A binder for a SnoaL-like domain-containing protein from the Terrabacteria group faces a problem of mixed chemistry. The site addressed here combines aromatic and aliphatic side chains, which can be shielded from water by packing, with histidines, amides and carboxylates, which are costly to bury without a polar partner. Much of it lies in loops, where exposed backbone groups need partners too.

The target sequence: MDTSLYDEVQEVYQELIKAWNNRDASRMAESFAEQGVQIGFDGSKVIGKTEIIAHVKPIFENHPTAPFVTKIKNIRPIGNHAAILHAIAGMIPPGEEDIEPNLNAHQTMVVSKVNSDWHIELFQNTPAQFHGRPELVEQMTEELNKVKKD

The starting design, a 92-residue helical minibinder: MDFRDAFDRLLRFLRNNGFYRPYREFRQFFERARSRGEFGADRDGRIELAREVRQFLRSLLAEHGDDISDESRERIERAFRRLEAIFAAFLI

Modelled complex:
């Protein structure tokens, strides 16, 4: 993998996560392509920068939110102008010290490169509850806790 | 954990620890919200319900503060603030 591509895609992901953690709706939407798609934990789907702002801005203005703790698992180029990123994520509700395991997720990010800039085509935060396998939820939580301390 | 389970836990906590007036008032609030269909609302409606529950609970605990320790009040408020954030997390 080209180190430059890895670093650039990683930066796009980190800026998205930072925007949510800082409750900055405009900055969050800015990372998306004009027709970029966000699919939430509940399966809701939002298309486009304007719609993403309209989706998250009221959340940040009116409600407490839980910051993400994440770990990138893989970044893989798809040709020369796209990449896919997989991460695991947990969230720490405000006023808590620990990750809430019911919010554990696999995150998928697809990005495209246009005019030397990477933009998010898809960000999906998929529940990772592993029906029948609670030990897998615990393992993911433990892995994320190591990232939180380090 | 769903929203209804958190309500049931709070009702049980209030009843089991002798907070009978707050228990009855919160139970009536819960039943009014249910009869208005607010538990079946879309995701935005669930978040707003969580905020309303937290505000109502804050008012109830302020009115009955002599019956409830500061520690218990803080734990109850934290639990509902946490639930609100969990429901907001469903939208990301």
């Amino acid at each position: 993998m080209d180190t430059s591509l890895y670093d650039e895609v990683q930066e796009v992901y980190q800026e998205l996560i930072k925007a949510w953690n800082n409750r900055d709706a405009s900055r969050m939407a800015e990372s998306f392509a004009e027709q970029g798609v966000q699919i939430g934990f509940d399966g809701s789907k939002v298309i486009g920068k304007t719609e993403i702002i309209a989706h998250v801005k009221p959340i940040f203005e009116n409600h407490p939110t839980a910051p993400f703790v994440t770990k990138i698992k893989n970044i893989r180029p798809i040709g020369n102008h796209a990449a896919i990123l997989h991460a695991i994520a947990g969230m720490i509700p405000p006023g808590e010290e620990d990750i809430e395991p019911n919010l554990n997720a696999h995150q998928t990010m697809v990005v495209s490169k246009v005019n030397s800039d990477w933009h998010i085509e898809l960000f999906q935060n998929t529940p990772a509850q592993f029906h029948g396998r609670p030990e897998l939820v615990e393992q993911m939580t433990e892995e994320l806790n190591k990232v939180k301390k380090d | 954990m769903d929203f209804r389970d958190a309500f049931d836990r709070l009702l049980r906590f209030l009843r089991n620890n002798g907070f009978y007036r707050p228990y009855r008032e919160f139970r009536q609030f819960f039943e009014r919200a249910r009869s208005r269909g607010e538990f079946g609302a879309d995701r935005d409606g669930r978040i707003e319900l969580a905020r309303e529950v937290r505000q109502f609970l804050r008012s109830l605990l302020a009115e009955h503060g002599d019956d409830i320790s500061d520690e218990s009040r803080e734990r109850i408020e934290r639990a509902f603030r946490r639930l609100e954030a969990i429901f907001a997390a469903f939208l990301i």

All structures and binding effects described here were predicted by computation, and none was measured.

In the starting model, the binder's fourth helix ran past target P64, P94 and L103, and its last residue, I92, rested against target W20, M28 and F68. The third helix touched target H63. Each trial made one or more substitutions in the template, meaning the best design so far, and was compared with it.

Trial 1 made the substitution A88V, and the modelled interaction became much stronger. In the fourth helix, the alanine had only grazed target W20, I59, P64 and T65. Valine, with two more methyl groups, packed against target I59 and H63, probably filling space that alanine had left open. Elsewhere, binder M1 reached target N102 and binder R43 formed hydrogen bonds to target H55, while binder R51 lost touch with H63. The A88V design became the template.

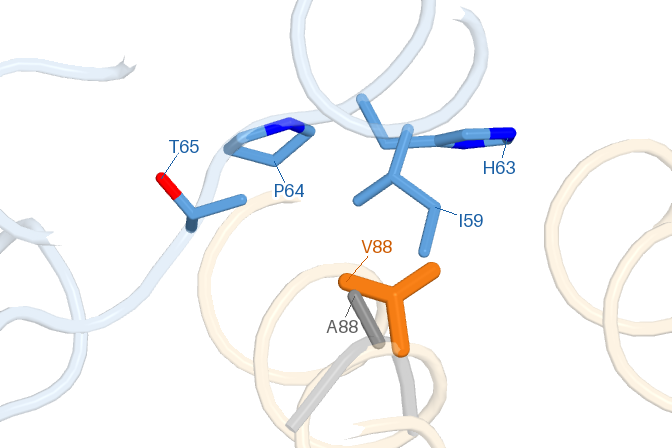
A88V beside target I59, H63, P64 and T65, with the old side chain in gray, the new one in orange and the target's residues in blue. Dashes in these pictures mark polar contacts in a single prediction; some don't hold up in repeat predictions, and the text doesn't count them.

Trial 2 introduced R54A, which weakened the modelled interaction. From the third helix, the arginine had donated a hydrogen bond to the backbone of target N62. Alanine has neither the reach nor a side-chain donor and made no steady contact, so the missing bond was the likely cause. R54 was retained.

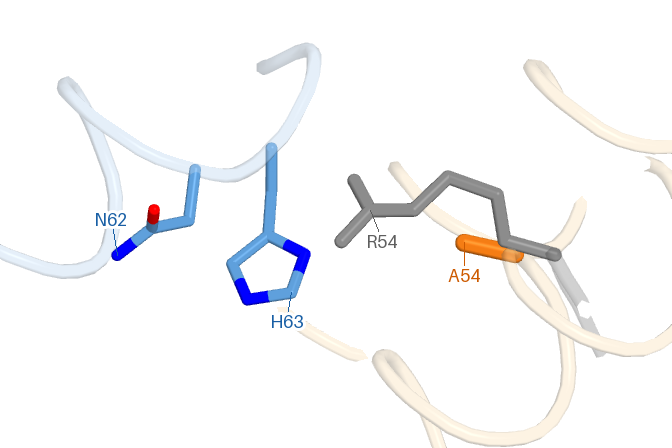
R54A near target N62 and H63.

Trial 3 paired two substitutions in the third helix, R46F/A50I, and the modelled interaction was weaker. Phenylalanine gave up the arginine's salt bridge to target D42 and found no lasting contact in exchange. Isoleucine packed against target H63, which the alanine had scarcely reached, and binder I86 met target E100, but the backbone of binder L91 lost a hydrogen bond to target Q38. The broken salt bridge may have outweighed the added packing, although the two substitutions were not separated. Neither was kept.

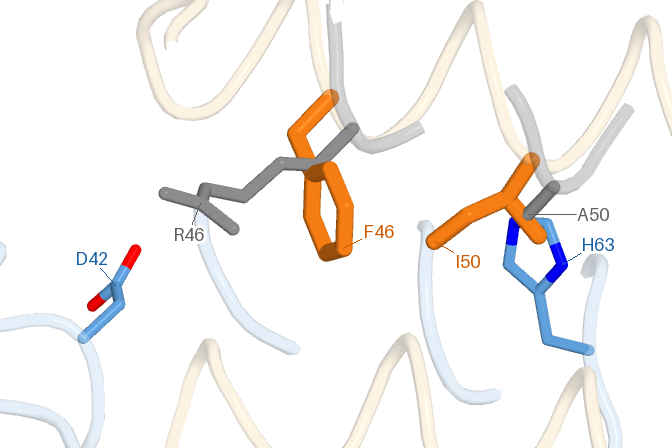
R46F/A50I with target D42 and H63.

In trial 4, R43Q lowered the predicted strength of the interaction. This third-helix arginine had lain against target H55 and hydrogen-bonded to both its side chain and its backbone. The shorter, neutral glutamine kept the packing and the side-chain bond but not the backbone bond, and binder R78 also parted from target G95. Glutamine seemed a poorer fit to this surface, and the template stood.

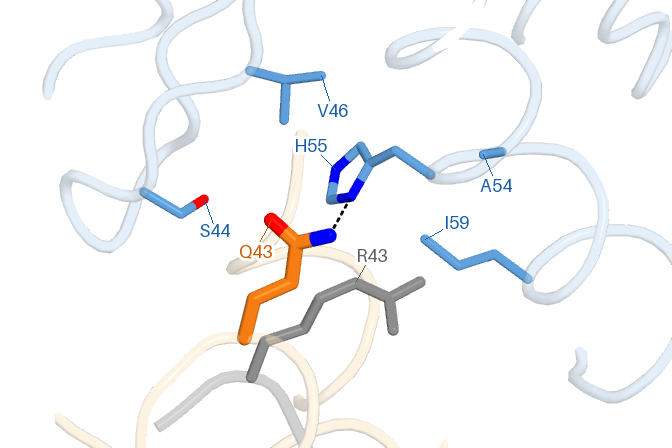
R43Q among target S44, V46, A54, H55 and I59.

Trial 5 combined M1F/D2N/F90L, and the modelled interaction strengthened. At the binder's N-terminus, methionine had touched only target N102, whereas the broad phenylalanine ring covered L103 as well. Position 2 made no steady contact as either aspartate or asparagine. Near the end of the fourth helix, leucine 90 preserved the backbone hydrogen bonds to target F41 and D42 and still packed on F41, though no longer on D42. The added nonpolar contact at position 1 was a plausible source of the gain, but the trial could not apportion credit. All three substitutions entered the template.

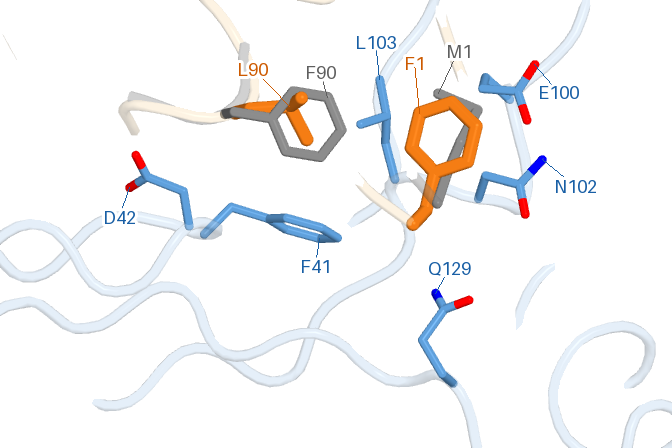
F90L and M1F with target F41, D42, E100, N102, L103 and Q129.

With E63R/R82K in trial 6, the modelled interaction grew stronger. Binder position 63, in the third helix, had no steady target contact before or after. In the fourth helix, lysine 82 packed on target P93 and E96 as arginine had, but its salt bridge went to E100, where the template's had gone to E96. Binder R78 now paired with E96, and binder I86 packed on target L103. Giving each carboxylate its own partner may have helped, as may the more positive overall charge facing an acidic loop. Both substitutions were carried forward.

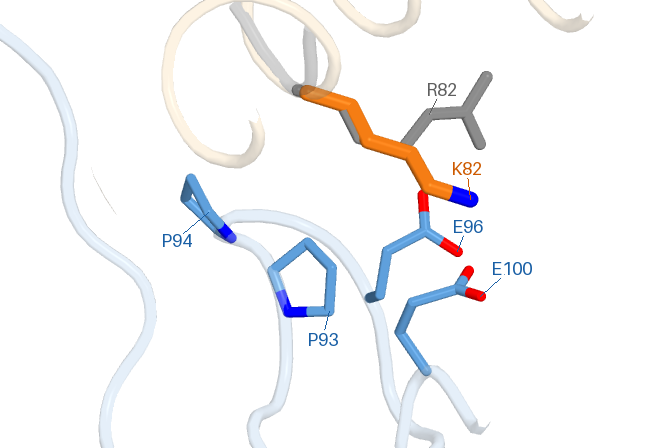
R82K beside target P93, P94, E96 and E100.

Trial 7 tested R43Q/A89S and gave a weaker modelled interaction. In this template, R43 lay across target V46 and H55; glutamine kept only H55, to which it hydrogen-bonded. Serine 89, in the fourth helix, bonded to the backbone of target A66 and stayed against M91, but lost the alanine's contact with L103. Binder F1, D5 and I86 gained contacts, while binder E84 and I92 each lost one. Since R43Q alone had already been unfavorable, the serine could not be judged separately. The pair was discarded.

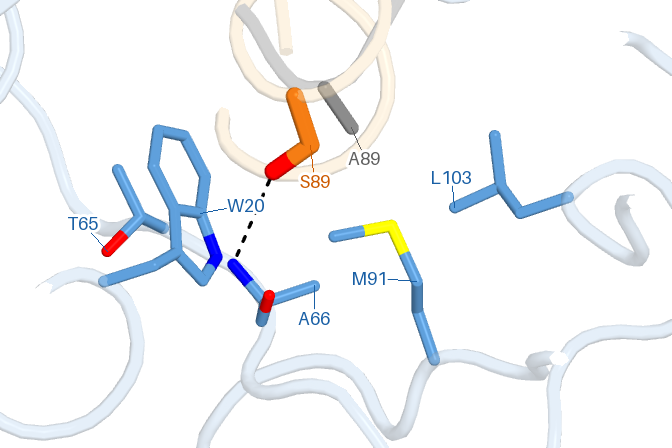
A89S with target W20, T65, A66, M91 and L103.

The substitution in trial 8 was F1H, and the modelled interaction weakened sharply. Histidine hydrogen-bonded to target Q129 but abandoned the phenylalanine's packing on N102 and L103. The salt bridge from binder R78 to target E96 and the packing of binder E84 on target H63 also disappeared, despite new contacts from binder R43 and L91. A smaller, polar ring was apparently a poor replacement for a hydrophobic one beside a leucine. F1 stayed.

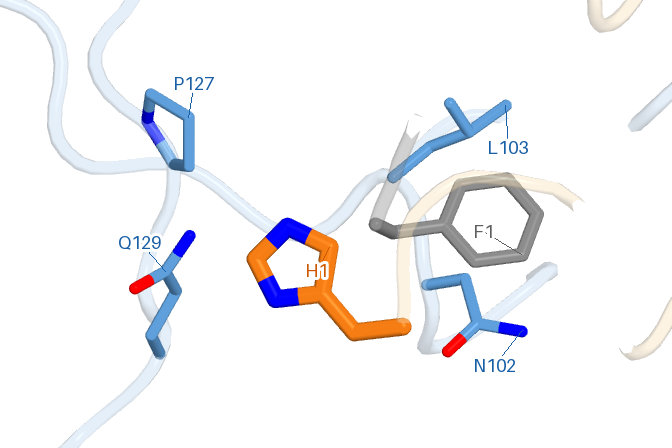
F1H near target N102, L103, P127 and Q129.

A85S, in trial 9, left the modelled interaction essentially unchanged. Serine occupied the alanine's place in the fourth helix against target P64, T65 and P94, suggesting room for a hydroxyl but no reward for it. The backbone hydrogen bond from binder I92 to target Q38 was lost at no evident cost. The template kept its alanine.

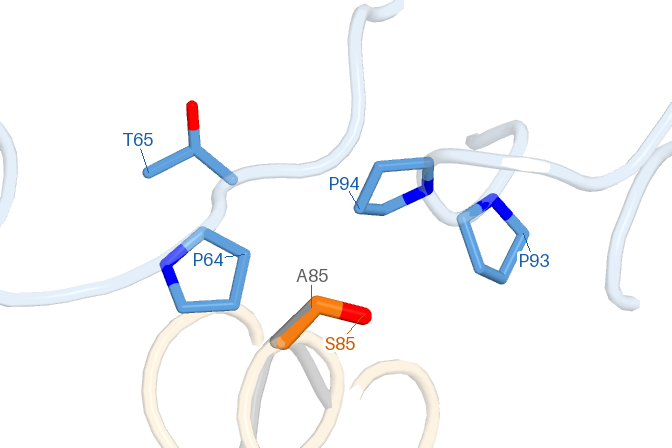
A85S among target P64, T65, P93 and P94.

Trial 10 brought together F1L/R46D/I92L, and the modelled interaction was far weaker. The complex could not be placed with confidence, so no new contacts could be read from it. In the template, F1 had covered target N102 and L103, R46 had paired with target D42, and I92 had sat against target W20 and F68. An aspartate facing D42 would be expected to turn attraction into repulsion, but any of the three might have contributed. None was adopted.

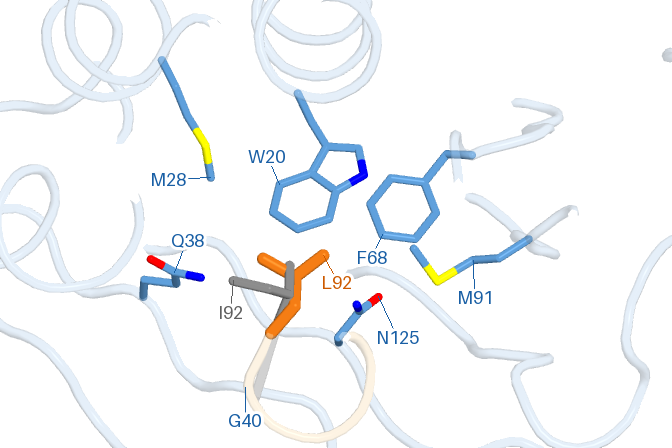
I92L with target W20, M28, Q38, G40, F68, M91 and N125.

Trial 11 placed K82G/A85P in the fourth helix, producing a large drop in predicted interaction strength. Glycine lost all the lysine's contacts, including the salt bridge to target E100, and proline touched target P64 and P94 but no longer T65. Binder R78, R81 and I86 also lost contacts along this helix, while R43, I47 and I92 gained some. Glycine makes a helix more flexible and proline lacks the amide hydrogen that helical bonding requires, so the helix itself may have been disturbed. The template was unchanged.

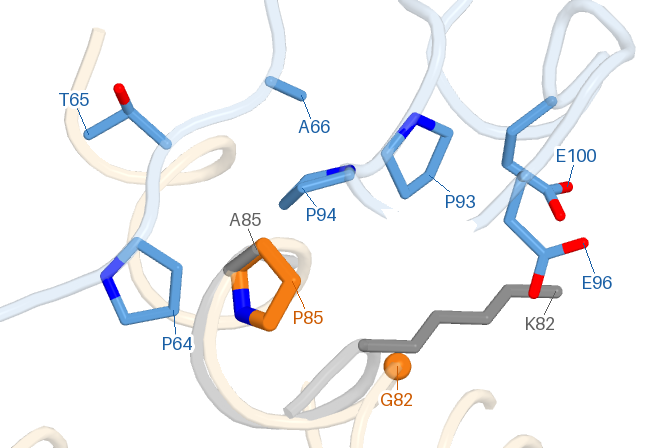
A85P and K82G with target P64, T65, A66, P93, P94, E96 and E100.

For R9Y/R54E/I92L, in trial 12, the modelled interaction came out weaker. In the first helix, tyrosine traded the arginine's salt bridge to target E100 for a hydrogen bond to N102. Glutamate 54 could not donate the bond to the backbone of target N62, echoing R54A. Leucine 92 reproduced the isoleucine's contacts with target W20, F68 and Q38. Binder R43 and D44 gained hydrogen bonds, but binder L91 lost one and R78 lost its salt bridge. The contacts pointed more to the two removed arginines than to the leucine, and all three substitutions were dropped.

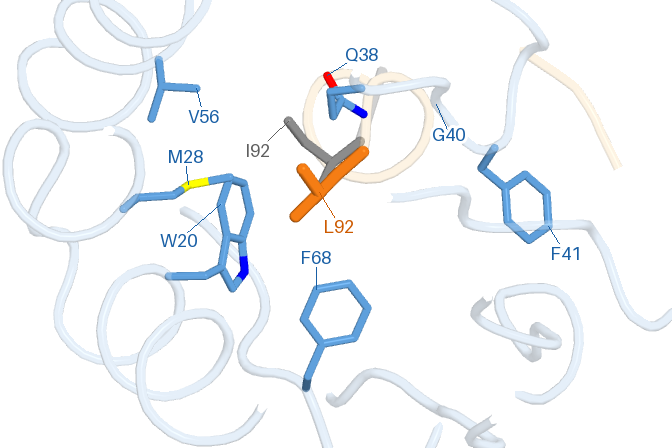
I92L beside target W20, M28, Q38, G40, F41, V56 and F68.

Trial 13 made the single substitution F1Q, and the modelled interaction became much weaker. Glutamine found no steady contact, giving up the packing on target N102 and L103. As with histidine, binder E84 stopped packing on target H63, and gains by binder R43 and L91 did not compensate. Two polar replacements now suggested that hydrophobic packing mattered here, and phenylalanine remained.

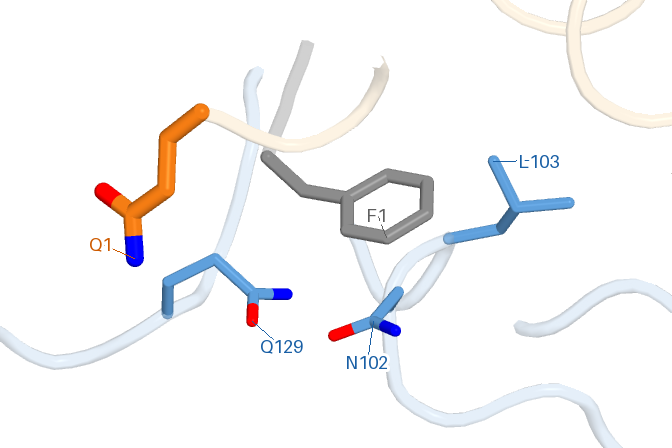
F1Q near target N102, L103 and Q129.

In trial 14, F1I/A50V/R81Y greatly weakened the modelled interaction. Yet each new side chain added packing: isoleucine 1 touched target F41 as well as N102 and L103, valine 50 pressed on target H63, and tyrosine 81 reached target P94 in addition to P64. Binder R78 lost its salt bridge to target E96, and binder I92 shifted from target F68 to M28. These contacts did not readily explain so large a decline, and the set was not kept.

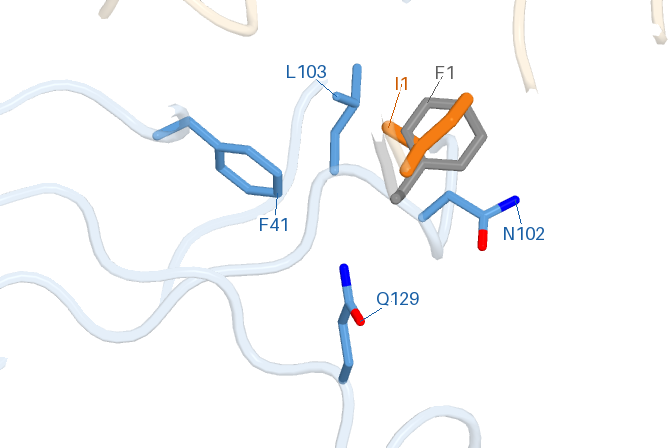
F1I with target F41, N102, L103 and Q129.

Trial 15 introduced R43M, with no appreciable change in the modelled interaction. Methionine lay across target V46 and H55 as arginine had, although binder A89 lost contact with target L103 and binder I92 lost its bond to target Q38. Set beside R43Q, this suggested that a long side chain with nonpolar surface mattered more here than positive charge. Arginine stayed in the template.

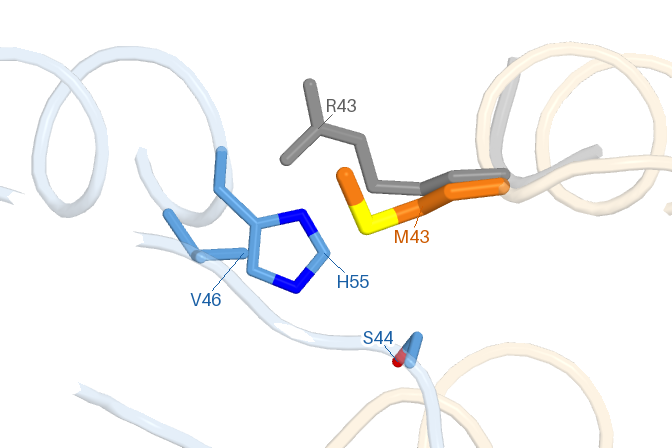
R43M beside target S44, V46 and H55.

Trial 16 tested I47T/K82Q/A85E, and the modelled interaction was markedly weaker. Position 47, in the third helix, only brushed target H63 with either residue. Glutamine 82 replaced the lysine's packing and salt bridge with a hydrogen bond to target E96, while glutamate 85 set a charge against target P64 and P94 and lost T65. Binder F1 and I86 both left target L103, and binder V88 left target I59, though binder R43 gained hydrogen bonds. A more negative helix beside the acidic loop, together with crowding at position 85, may have unseated the packing. These substitutions were rejected.

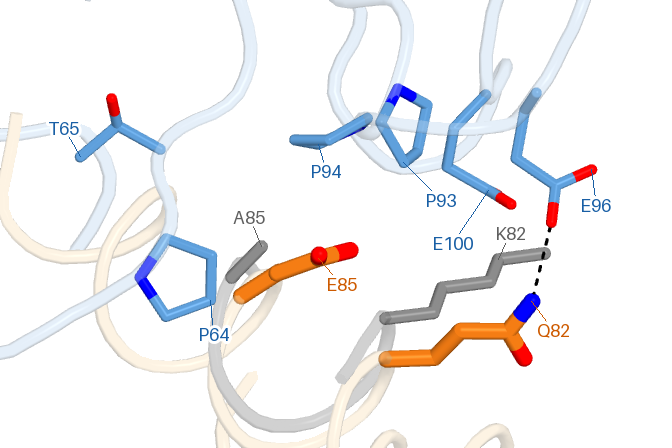
A85E and K82Q with target P64, T65, P93, P94, E96 and E100.

The best design overall was therefore the one from trial 6, carrying M1F/D2N/E63R/R82K/A88V/F90L. Its interface was predicted with confidence, and its modelled interaction was much stronger than that of the starting design.

Its sequence: FNFRDAFDRLLRFLRNNGFYRPYREFRQFFERARSRGEFGADRDGRIELAREVRQFLRSLLARHGDDISDESRERIERAFRKLEAIFVALLI

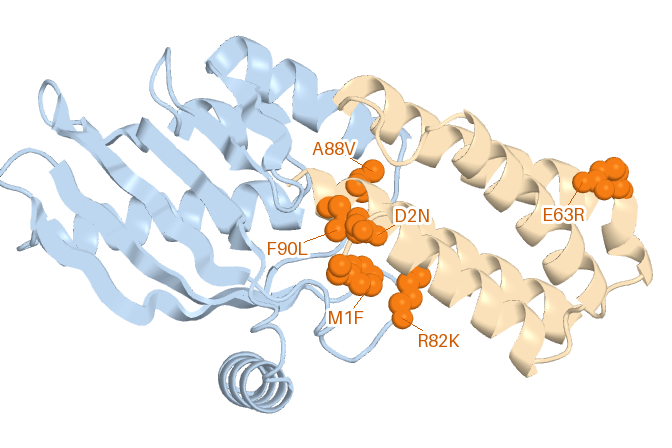
The whole final complex, with the target in pale blue, the binder in pale orange and the side chains that differ from the start as orange spheres.

For this target, the predictions favored hydrophobic packing at two binder positions above all: valine at 88, against target I59 and H63, and phenylalanine at 1, over target N102 and L103. They favored a long side chain at 43 across target V46 and H55, either arginine or methionine, and an arginine at 54 to reach the backbone of target N62. Alanine and serine served equally at 85. The C-terminal L90, L91 and I92 supplied backbone hydrogen bonds and packing around target F41, H55, W20 and F68, although none was varied alone.

Around this core, the best model met the target's carboxylates with positive side chains: binder R46 for D42, R78 for E96, and R9 and K82 for E100. Support for these pairings came from combined substitutions and was less direct. The predictions argued against histidine or glutamine at position 1, glutamine at 43 and alanine at 54, and more tentatively against removing those positive charges or putting glycine, proline or an added acid into the fourth helix. Extra contacts brought no predicted gain in designs that also gave up existing hydrophobic anchors or charge pairs.